The site on this bacterial response regulatory domain-containing protein poses a problem of mixed chemistry. Its helices expose aliphatic side chains and a methionine among charged and polar groups, and a strand runs alongside. A binder must cover the nonpolar surface while compensating any polar group it takes out of water.

Target sequence: MSAPTILVTDDDEAIREVVQMTLEIIAGWSVLTAASGAEAVEVARAHQPDAVLMDMMMPGMNGLEATAALAADETTRHIPVVLLTAKAQVDDAPGVRGVIAKPFAARELPAQMAELLGWPAP

Starting antibody Fv: VH: QVQLVQSGAEVKKPGSSVKVSCKASGYTSTYYTYHWVRQAPGQGLEWMGIIIPFLDYAYYNQRFKGRVTITADESTSTAYMELSSLRSEDTAVYYCARNENLGMYLEYWGQGTLVTVSS VL: DIVMTQTPLSLSVTPGQPASISCRSSQSLQNPNGINRLHWYLQKPGQSPQLLIYKVSNRFSGVPDRFSGSGSGTDFTLKISRVEAEDVGVYYCMQSSPPTVTFGQGTKLEIK

Predicted starting complex, target first:
Amino acid sequence: MSAPTILVTDDDEAIREVVQMTLEIIAGWSVLTAASGAEAVEVARAHQPDAVLMDMMMPGMNGLEATAALAADETTRHIPVVLLTAKAQVDDAPGVRGVIAKPFAARELPAQMAELLGWPAP
Amino acid sequence: QVQLVQSGAEVKKPGSSVKVSCKASGYTSTYYTYHWVRQAPGQGLEWMGIIIPFLDYAYYNQRFKGRVTITADESTSTAYMELSSLRSEDTAVYYCARNENLGMYLEYWGQGTLVTVSS
Amino acid sequence: DIVMTQTPLSLSVTPGQPASISCRSSQSLQNPNGINRLHWYLQKPGQSPQLLIYKVSNRFSGVPDRFSGSGSGTDFTLKISRVEAEDVGVYYCMQSSPPTVTFGQGTKLEIK
């Protein structure tokens, strides 16, 4: 049985690295990364992750736009997206499974994601 | 510039414990790791374990059979490694190392601490 | 457990000549992004180890450009284009696929 693969998308390299290490160490998950919404769409199509953790605020294609692009594509619309955002409200959008607020406690992140995704607690 | 200064050499009896300290200075990172590595005389490097203070997480090389404990005190910028139930084959130089960016490679190394276990 | 095997274990080189050290892992070190978690260290006589190259090919700050690294998956190489007297010591490869870290056995480089 292989660990699930998460695509972590954030334009901040430090946040990407923190989240990657957290998910790998605490949950034992496989992690792919993307530095932009456009890259996230490309990586999701090519690698078919089991879920996406998507930052909301990114230059160019933001997190909601990237999520909408994934939902519109037949090959990626099945992939649940968890948004990482400082905003208190997020409109219902196709493909958004849940929201994690910034700032977040990194060591709690795997459990929060597992709960939103309906996965076994890590 | 990151500097790691370790506590001084120790001479120990079999069956006792040793605790080596590693004080960091000159760092700028919020997210970092400490590793401990030892080297017996004339031998290669042996990884002992890691602590990731940011995650409250430590992981140890199973070859030490639960004899090693690694801790960190962020208020004093100091990491510790304790090895219990010492044996003569635990005679080695013990190094701490720190990574400033969570890359899991050992960027900065302490000067080493010789621990001699003899009866 | 990932086993790291270095060859040769000892190397005697005339100053100015190239040197090459091989490191093989029992499992692929490549993560899903294509990043290989393989690093190189030098321990000069009487000194602590020092980082030379991280993630296969990235020279650490202050490392001369005569040092280069290559490889992927299970096979990796450290090359020194022109060995100098200051390059003597023991070279270690290291894998760091979380949460574990494993060193190779070391390769002693001497000047002949």

All structures and outcomes here are computed predictions, and none has been measured. Binder residues are marked HC (heavy chain) or LC (light chain), and unmarked residues belong to the target. Numbering is sequential along each chain and follows no antibody scheme. Each design is made from the current lead, initially the starting Fv, and compared with it.

## Design 1: LC N33Y and LC P98Y

The form carrying LC N33Y and LC P98Y is predicted to perform worse than the current lead. LC N33 rests against L32 and hydrogen-bonds to the backbone of target T33, while LC P98 meets I25. Tyrosine may be too bulky at either site, but the variant cannot be placed reliably on the target.

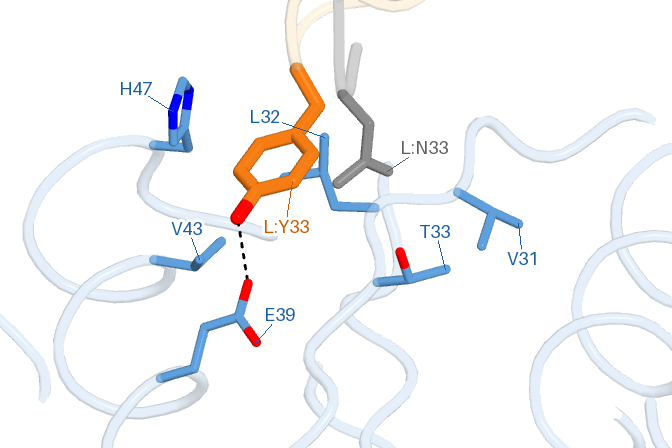
LC N33Y near target V31, L32 and T33, with the old side chain gray, the new one orange and target residues blue. The close-ups each come from a single predicted structure, whose polar contacts are dashed; only those that persist from model to model count as bonds in the text.

## Design 2: HC L55D and LC P32M

For predicted binding, HC L55D with LC P32M is detrimental. HC L55 lies against T22, I26 and A106, and LC P32 against L32. Burying a carboxylate in the leucine's largely nonpolar surroundings is plausibly costly, although no dependable structure emerges and the methionine may also contribute.

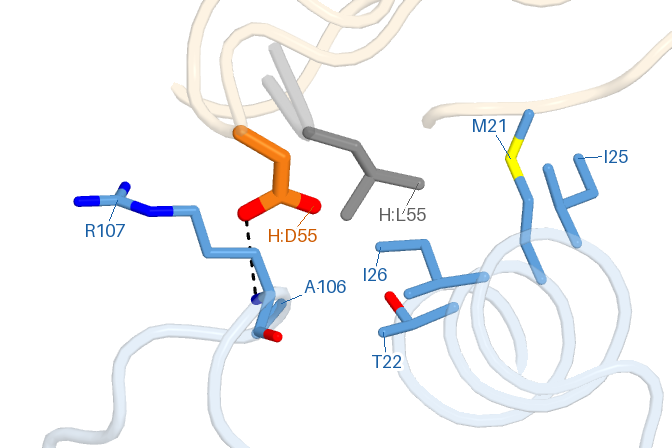
HC L55D with target T22, I26, A106 and their neighbours.

## Design 3: HC I52F and LC N31S

The variant with HC I52F and LC N31S fares worse than the current lead in the model. HC I52 contacts M21 and I25, whereas LC N31 only grazes Q20. A rigid ring might crowd the helix, but the new binding geometry is too uncertain to show this.

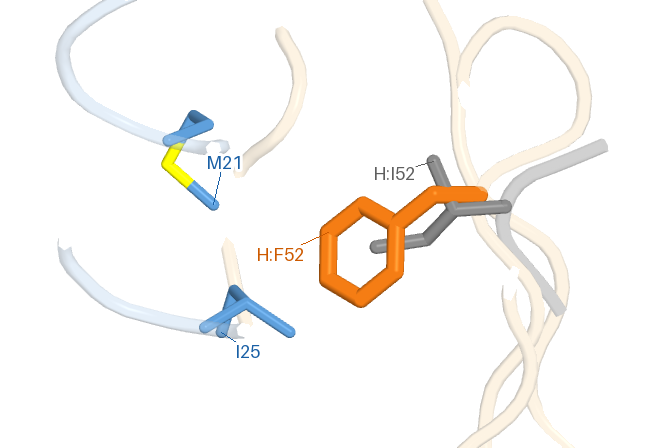
HC I52F beside target M21 and I25.

## Design 4: HC L102I

Introducing HC L102I is expected to raise binding, and this design becomes the current lead. Leucine contacts V18 and M21; isoleucine keeps both and adds A14 and E17. Because the side chains are isomers, the gain probably comes from shape, with branching nearer the backbone suiting this helical face.

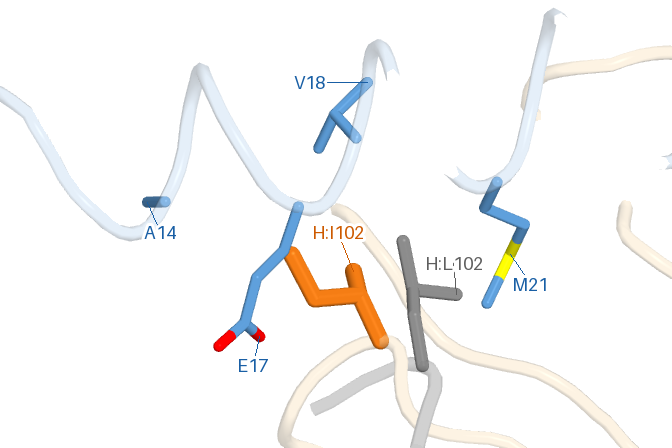
HC L102I with target A14, E17, V18 and M21.

## Design 5: HC L55I and LC P98R

With HC L55I and LC P98R, the Fv is predicted to perform worse than the current lead. HC L55 spans T22, I26, A106 and R107 in the lead, and LC P98 touches I25. Altered branching or a large cation beside I25 could be responsible, but the variant's contacts remain unresolved.

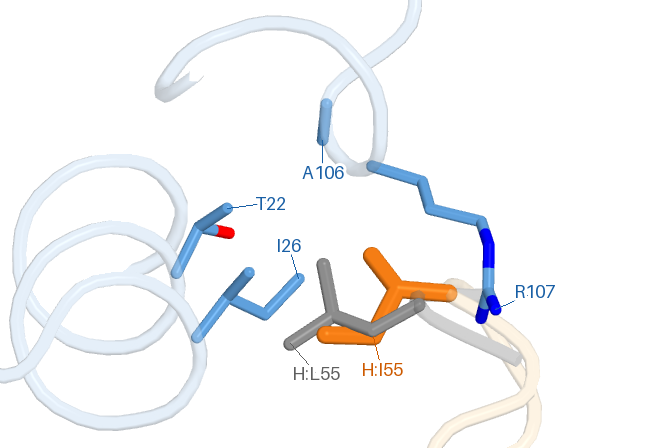
HC L55I among target T22, I26, A106 and R107.

## Design 6: HC P53W and HC F54D

Together, HC P53W and HC F54D are strongly detrimental to modelled binding. HC P53 has no persistent target contact, but HC F54 bridges V18 and A106. No reliable complex is obtained. Aspartate would put charge on a nonpolar patch, and replacing proline could reshape the loop.

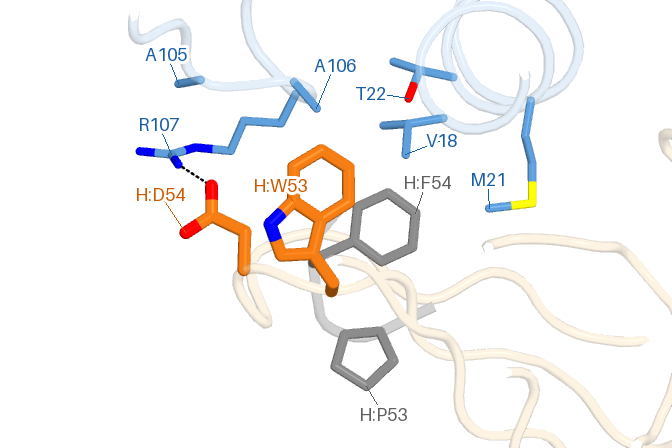
HC P53W and HC F54D near target V18, M21, T22 and A106.

## Design 7: HC T30K and HC T33L

The variant with HC T30K and HC T33L is computed to outperform the current lead, and both mutations are carried forward. HC T33 only brushes M21 in the lead, whereas leucine packs against it, suggesting better burial of the methionine. Neither residue at HC position 30 steadily contacts the target, though an indirect contribution is possible.

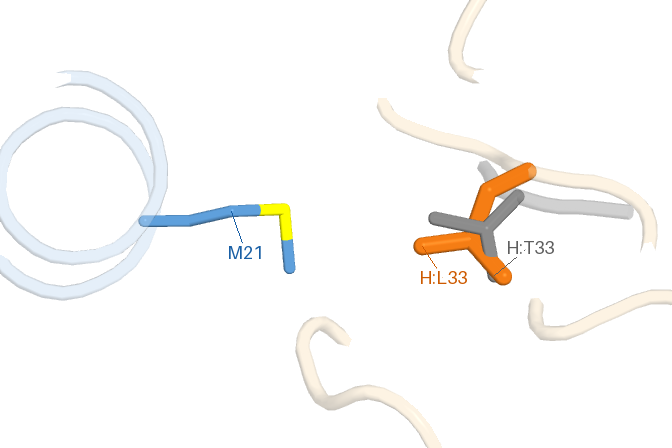
HC T33L beside target M21.

## Design 8: LC N33T

Introducing LC N33T is predicted to lower binding. Threonine preserves the contact with L32 but loses the hydrogen bond to the backbone of target T33. Polarity alone thus seems insufficient: the asparagine amide probably reaches the strand where a shorter hydroxyl side chain cannot.

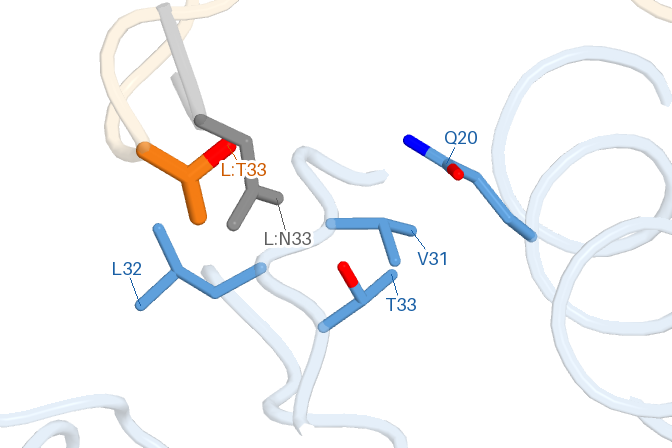
LC N33T with target Q20, V31, L32 and T33.

## Design 9: HC Y57F and LC R37W

The form with HC Y57F and LC R37W performs worse than the current lead in the prediction. Phenylalanine retains I25 but loses I26, and tryptophan gives up the arginine's salt bridge to E24 without finding a stable partner. Either loss may outweigh a new hydrogen bond from LC N33 to the V31 backbone.

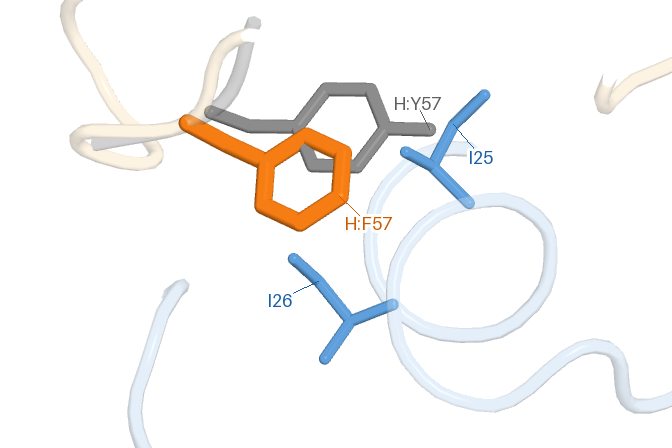
HC Y57F beside target I25 and I26.

## Design 10: HC I52M and HC L55T

For computed binding, HC I52M with HC L55T is detrimental. Methionine trades M21 for I25 and I26, while threonine loses T22 but gains a backbone hydrogen bond to R107. HC D56 and HC Y57 also engage R107, yet HC F54 leaves A106 and LC P98 shifts from I25 to E24. The new interactions apparently fail to repay the lost packing.

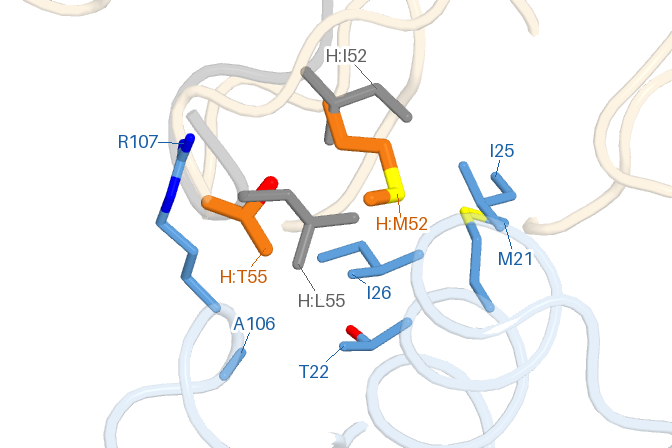
HC I52M and HC L55T with target M21, T22, I25, I26, A106 and R107.

## Design 11: HC Y31V

The HC Y31V variant is predicted to perform on a par with the current lead, which is retained. Valine contacts E17 and M21 in place of V18. Elsewhere, HC I52 gains I25, HC I102 gains Q20 and HC D56 forms a backbone hydrogen bond to R107, while HC F54 loses A106 and HC L55 loses I26 and R107. These changes seem roughly to cancel.

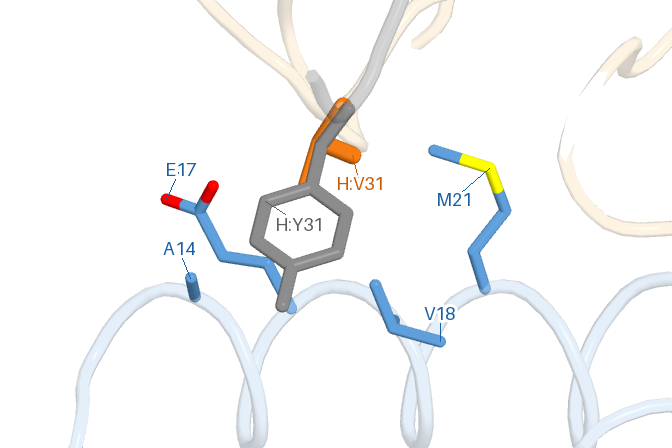
HC Y31V near target A14, E17, V18 and M21, with the old binder superposed on the new pose.

## Design 12: HC D56N and LC N33I

Introducing HC D56N and LC N33I is expected to lower binding sharply. HC D56 makes only marginal contact with R107, whereas LC N33 bonds to the backbone of target T33. The variant has no trustworthy placement, but an isoleucine side chain cannot make that hydrogen bond, which may explain part of the decline.

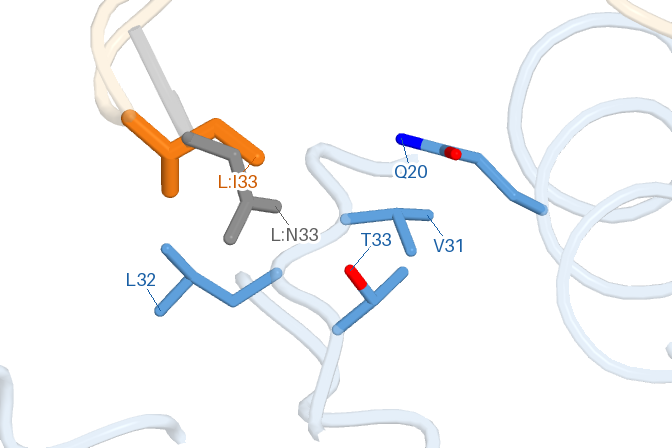
LC N33I near target Q20, V31, L32 and T33, with the variant superposed on the earlier pose.

## Design 13: HC N101L and LC N31D

The form carrying HC N101L and LC N31D is predicted to perform far better than the current lead and replaces it. Aspartate turns a glancing contact with Q20 into a hydrogen bond, and LC N33 gains a bond to the V31 backbone. These may outweigh repulsion between the new carboxylate and nearby E24. HC position 101 lacks steady target contact before and after, so its share is unknown.

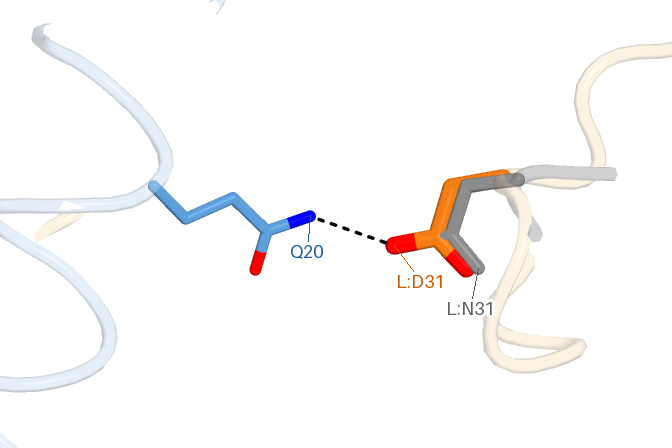
LC N31D beside target Q20.

## Design 14: HC I102N and LC R37Y

HC I102N combined with LC R37Y is detrimental to predicted binding. Asparagine keeps E17 and M21 but loses V18, consistent with a polar amide suiting valine poorly. Tyrosine forfeits the E24 salt bridge and merely skims Q20, and LC P32 loses contact with V31. Either mutation could account for the result.

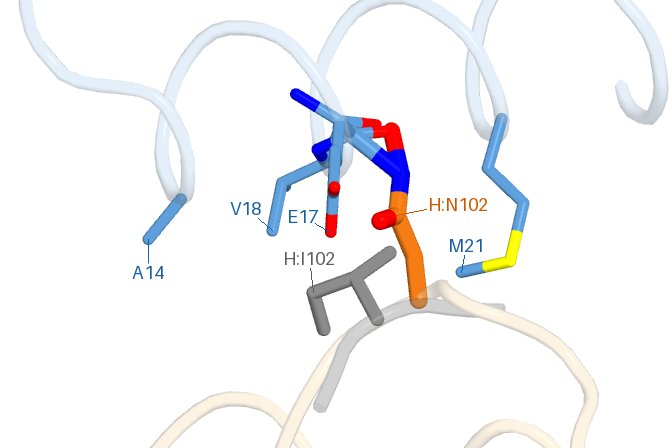
HC I102N with target A14, E17, V18 and M21.

## Design 15: HC Y31D and LC D31T

In the model, the variant with HC Y31D and LC D31T performs far worse than the current lead. HC D31 still touches V18, but now sets charge against hydrocarbon. LC T31 loses the Q20 hydrogen bond, and both LC P32 and LC N33 release target V31. This suggests that LC D31 helps seat its loop, although the two mutations' effects cannot be separated.

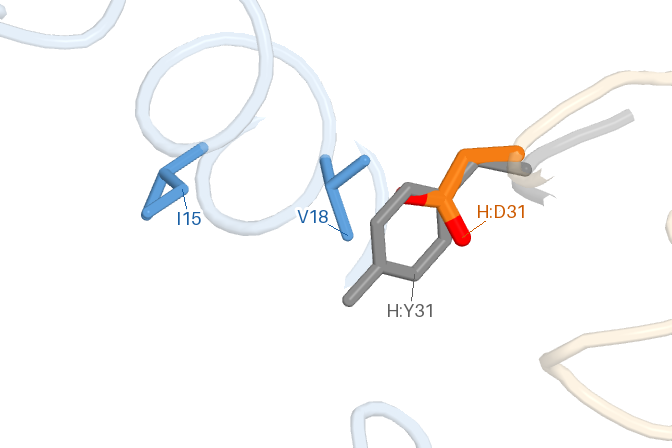
HC Y31D beside target I15 and V18.

## Design 16: HC L55Q and HC I102Y

Introducing HC L55Q and HC I102Y is predicted to lower binding. Glutamine contacts A106 and bonds to its backbone but abandons T22, I26 and R107. Tyrosine keeps V18 and exchanges E17 and M21 for A14. HC F54 also loses A106, and added packing by HC Y31 on A14, HC I52 on M21 and LC P32 on S30 seems not to compensate.

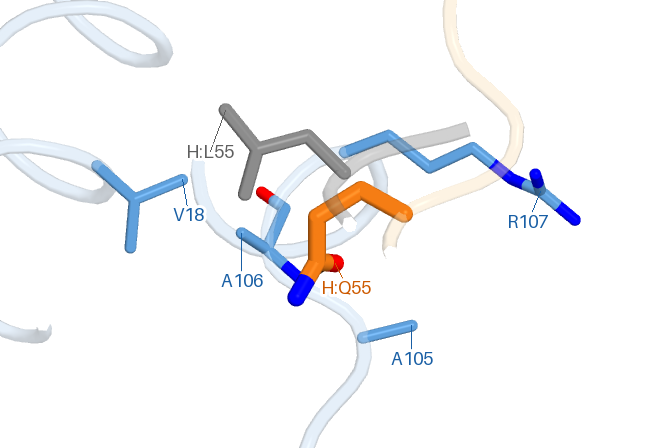
HC L55Q near target V18, A105, A106 and R107, with the old binder superposed on the new pose.

## The final design and its interface

The best design overall is design 13, which carries HC T30K, HC T33L, HC N101L, HC L102I and LC N31D. Its interface is modelled with confidence, and it is predicted to bind far better than the starting Fv.

Final sequence: VH: QVQLVQSGAEVKKPGSSVKVSCKASGYTSKYYLYHWVRQAPGQGLEWMGIIIPFLDYAYYNQRFKGRVTITADESTSTAYMELSSLRSEDTAVYYCARNELIGMYLEYWGQGTLVTVSS VL: DIVMTQTPLSLSVTPGQPASISCRSSQSLQDPNGINRLHWYLQKPGQSPQLLIYKVSNRFSGVPDRFSGSGSGTDFTLKISRVEAEDVGVYYCMQSSPPTVTFGQGTKLEIK

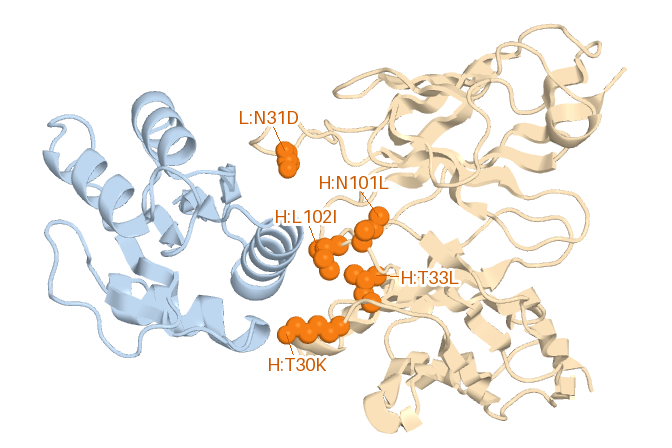
The final complex, with the target pale blue, the binder pale orange and side chains that differ from the start as orange spheres.

On the helices, the predictions favor closely fitted nonpolar side chains: HC I102 over V18 and M21, HC L33 on M21, aromatic HC F54 between V18 and A106, and HC L55 across T22, I26, A106 and R107. HC Y57 and LC P98 cover I25. HC position 31 accepts valine as well as tyrosine.

At the polar margin, they favor specific partners: LC D31 for Q20, the LC N33 amide for the backbone of target V31 and T33, and the cations LC R37 and LC K55 for salt bridges with E24 and E17, respectively.

They disfavor carboxylates on the nonpolar patch, aromatics in place of LC R37, large residues at LC P98, and the tested replacements of HC L55 and LC N33, although most of this evidence comes from paired mutations. New hydrogen bonds appear most useful when the existing packing and salt bridges survive.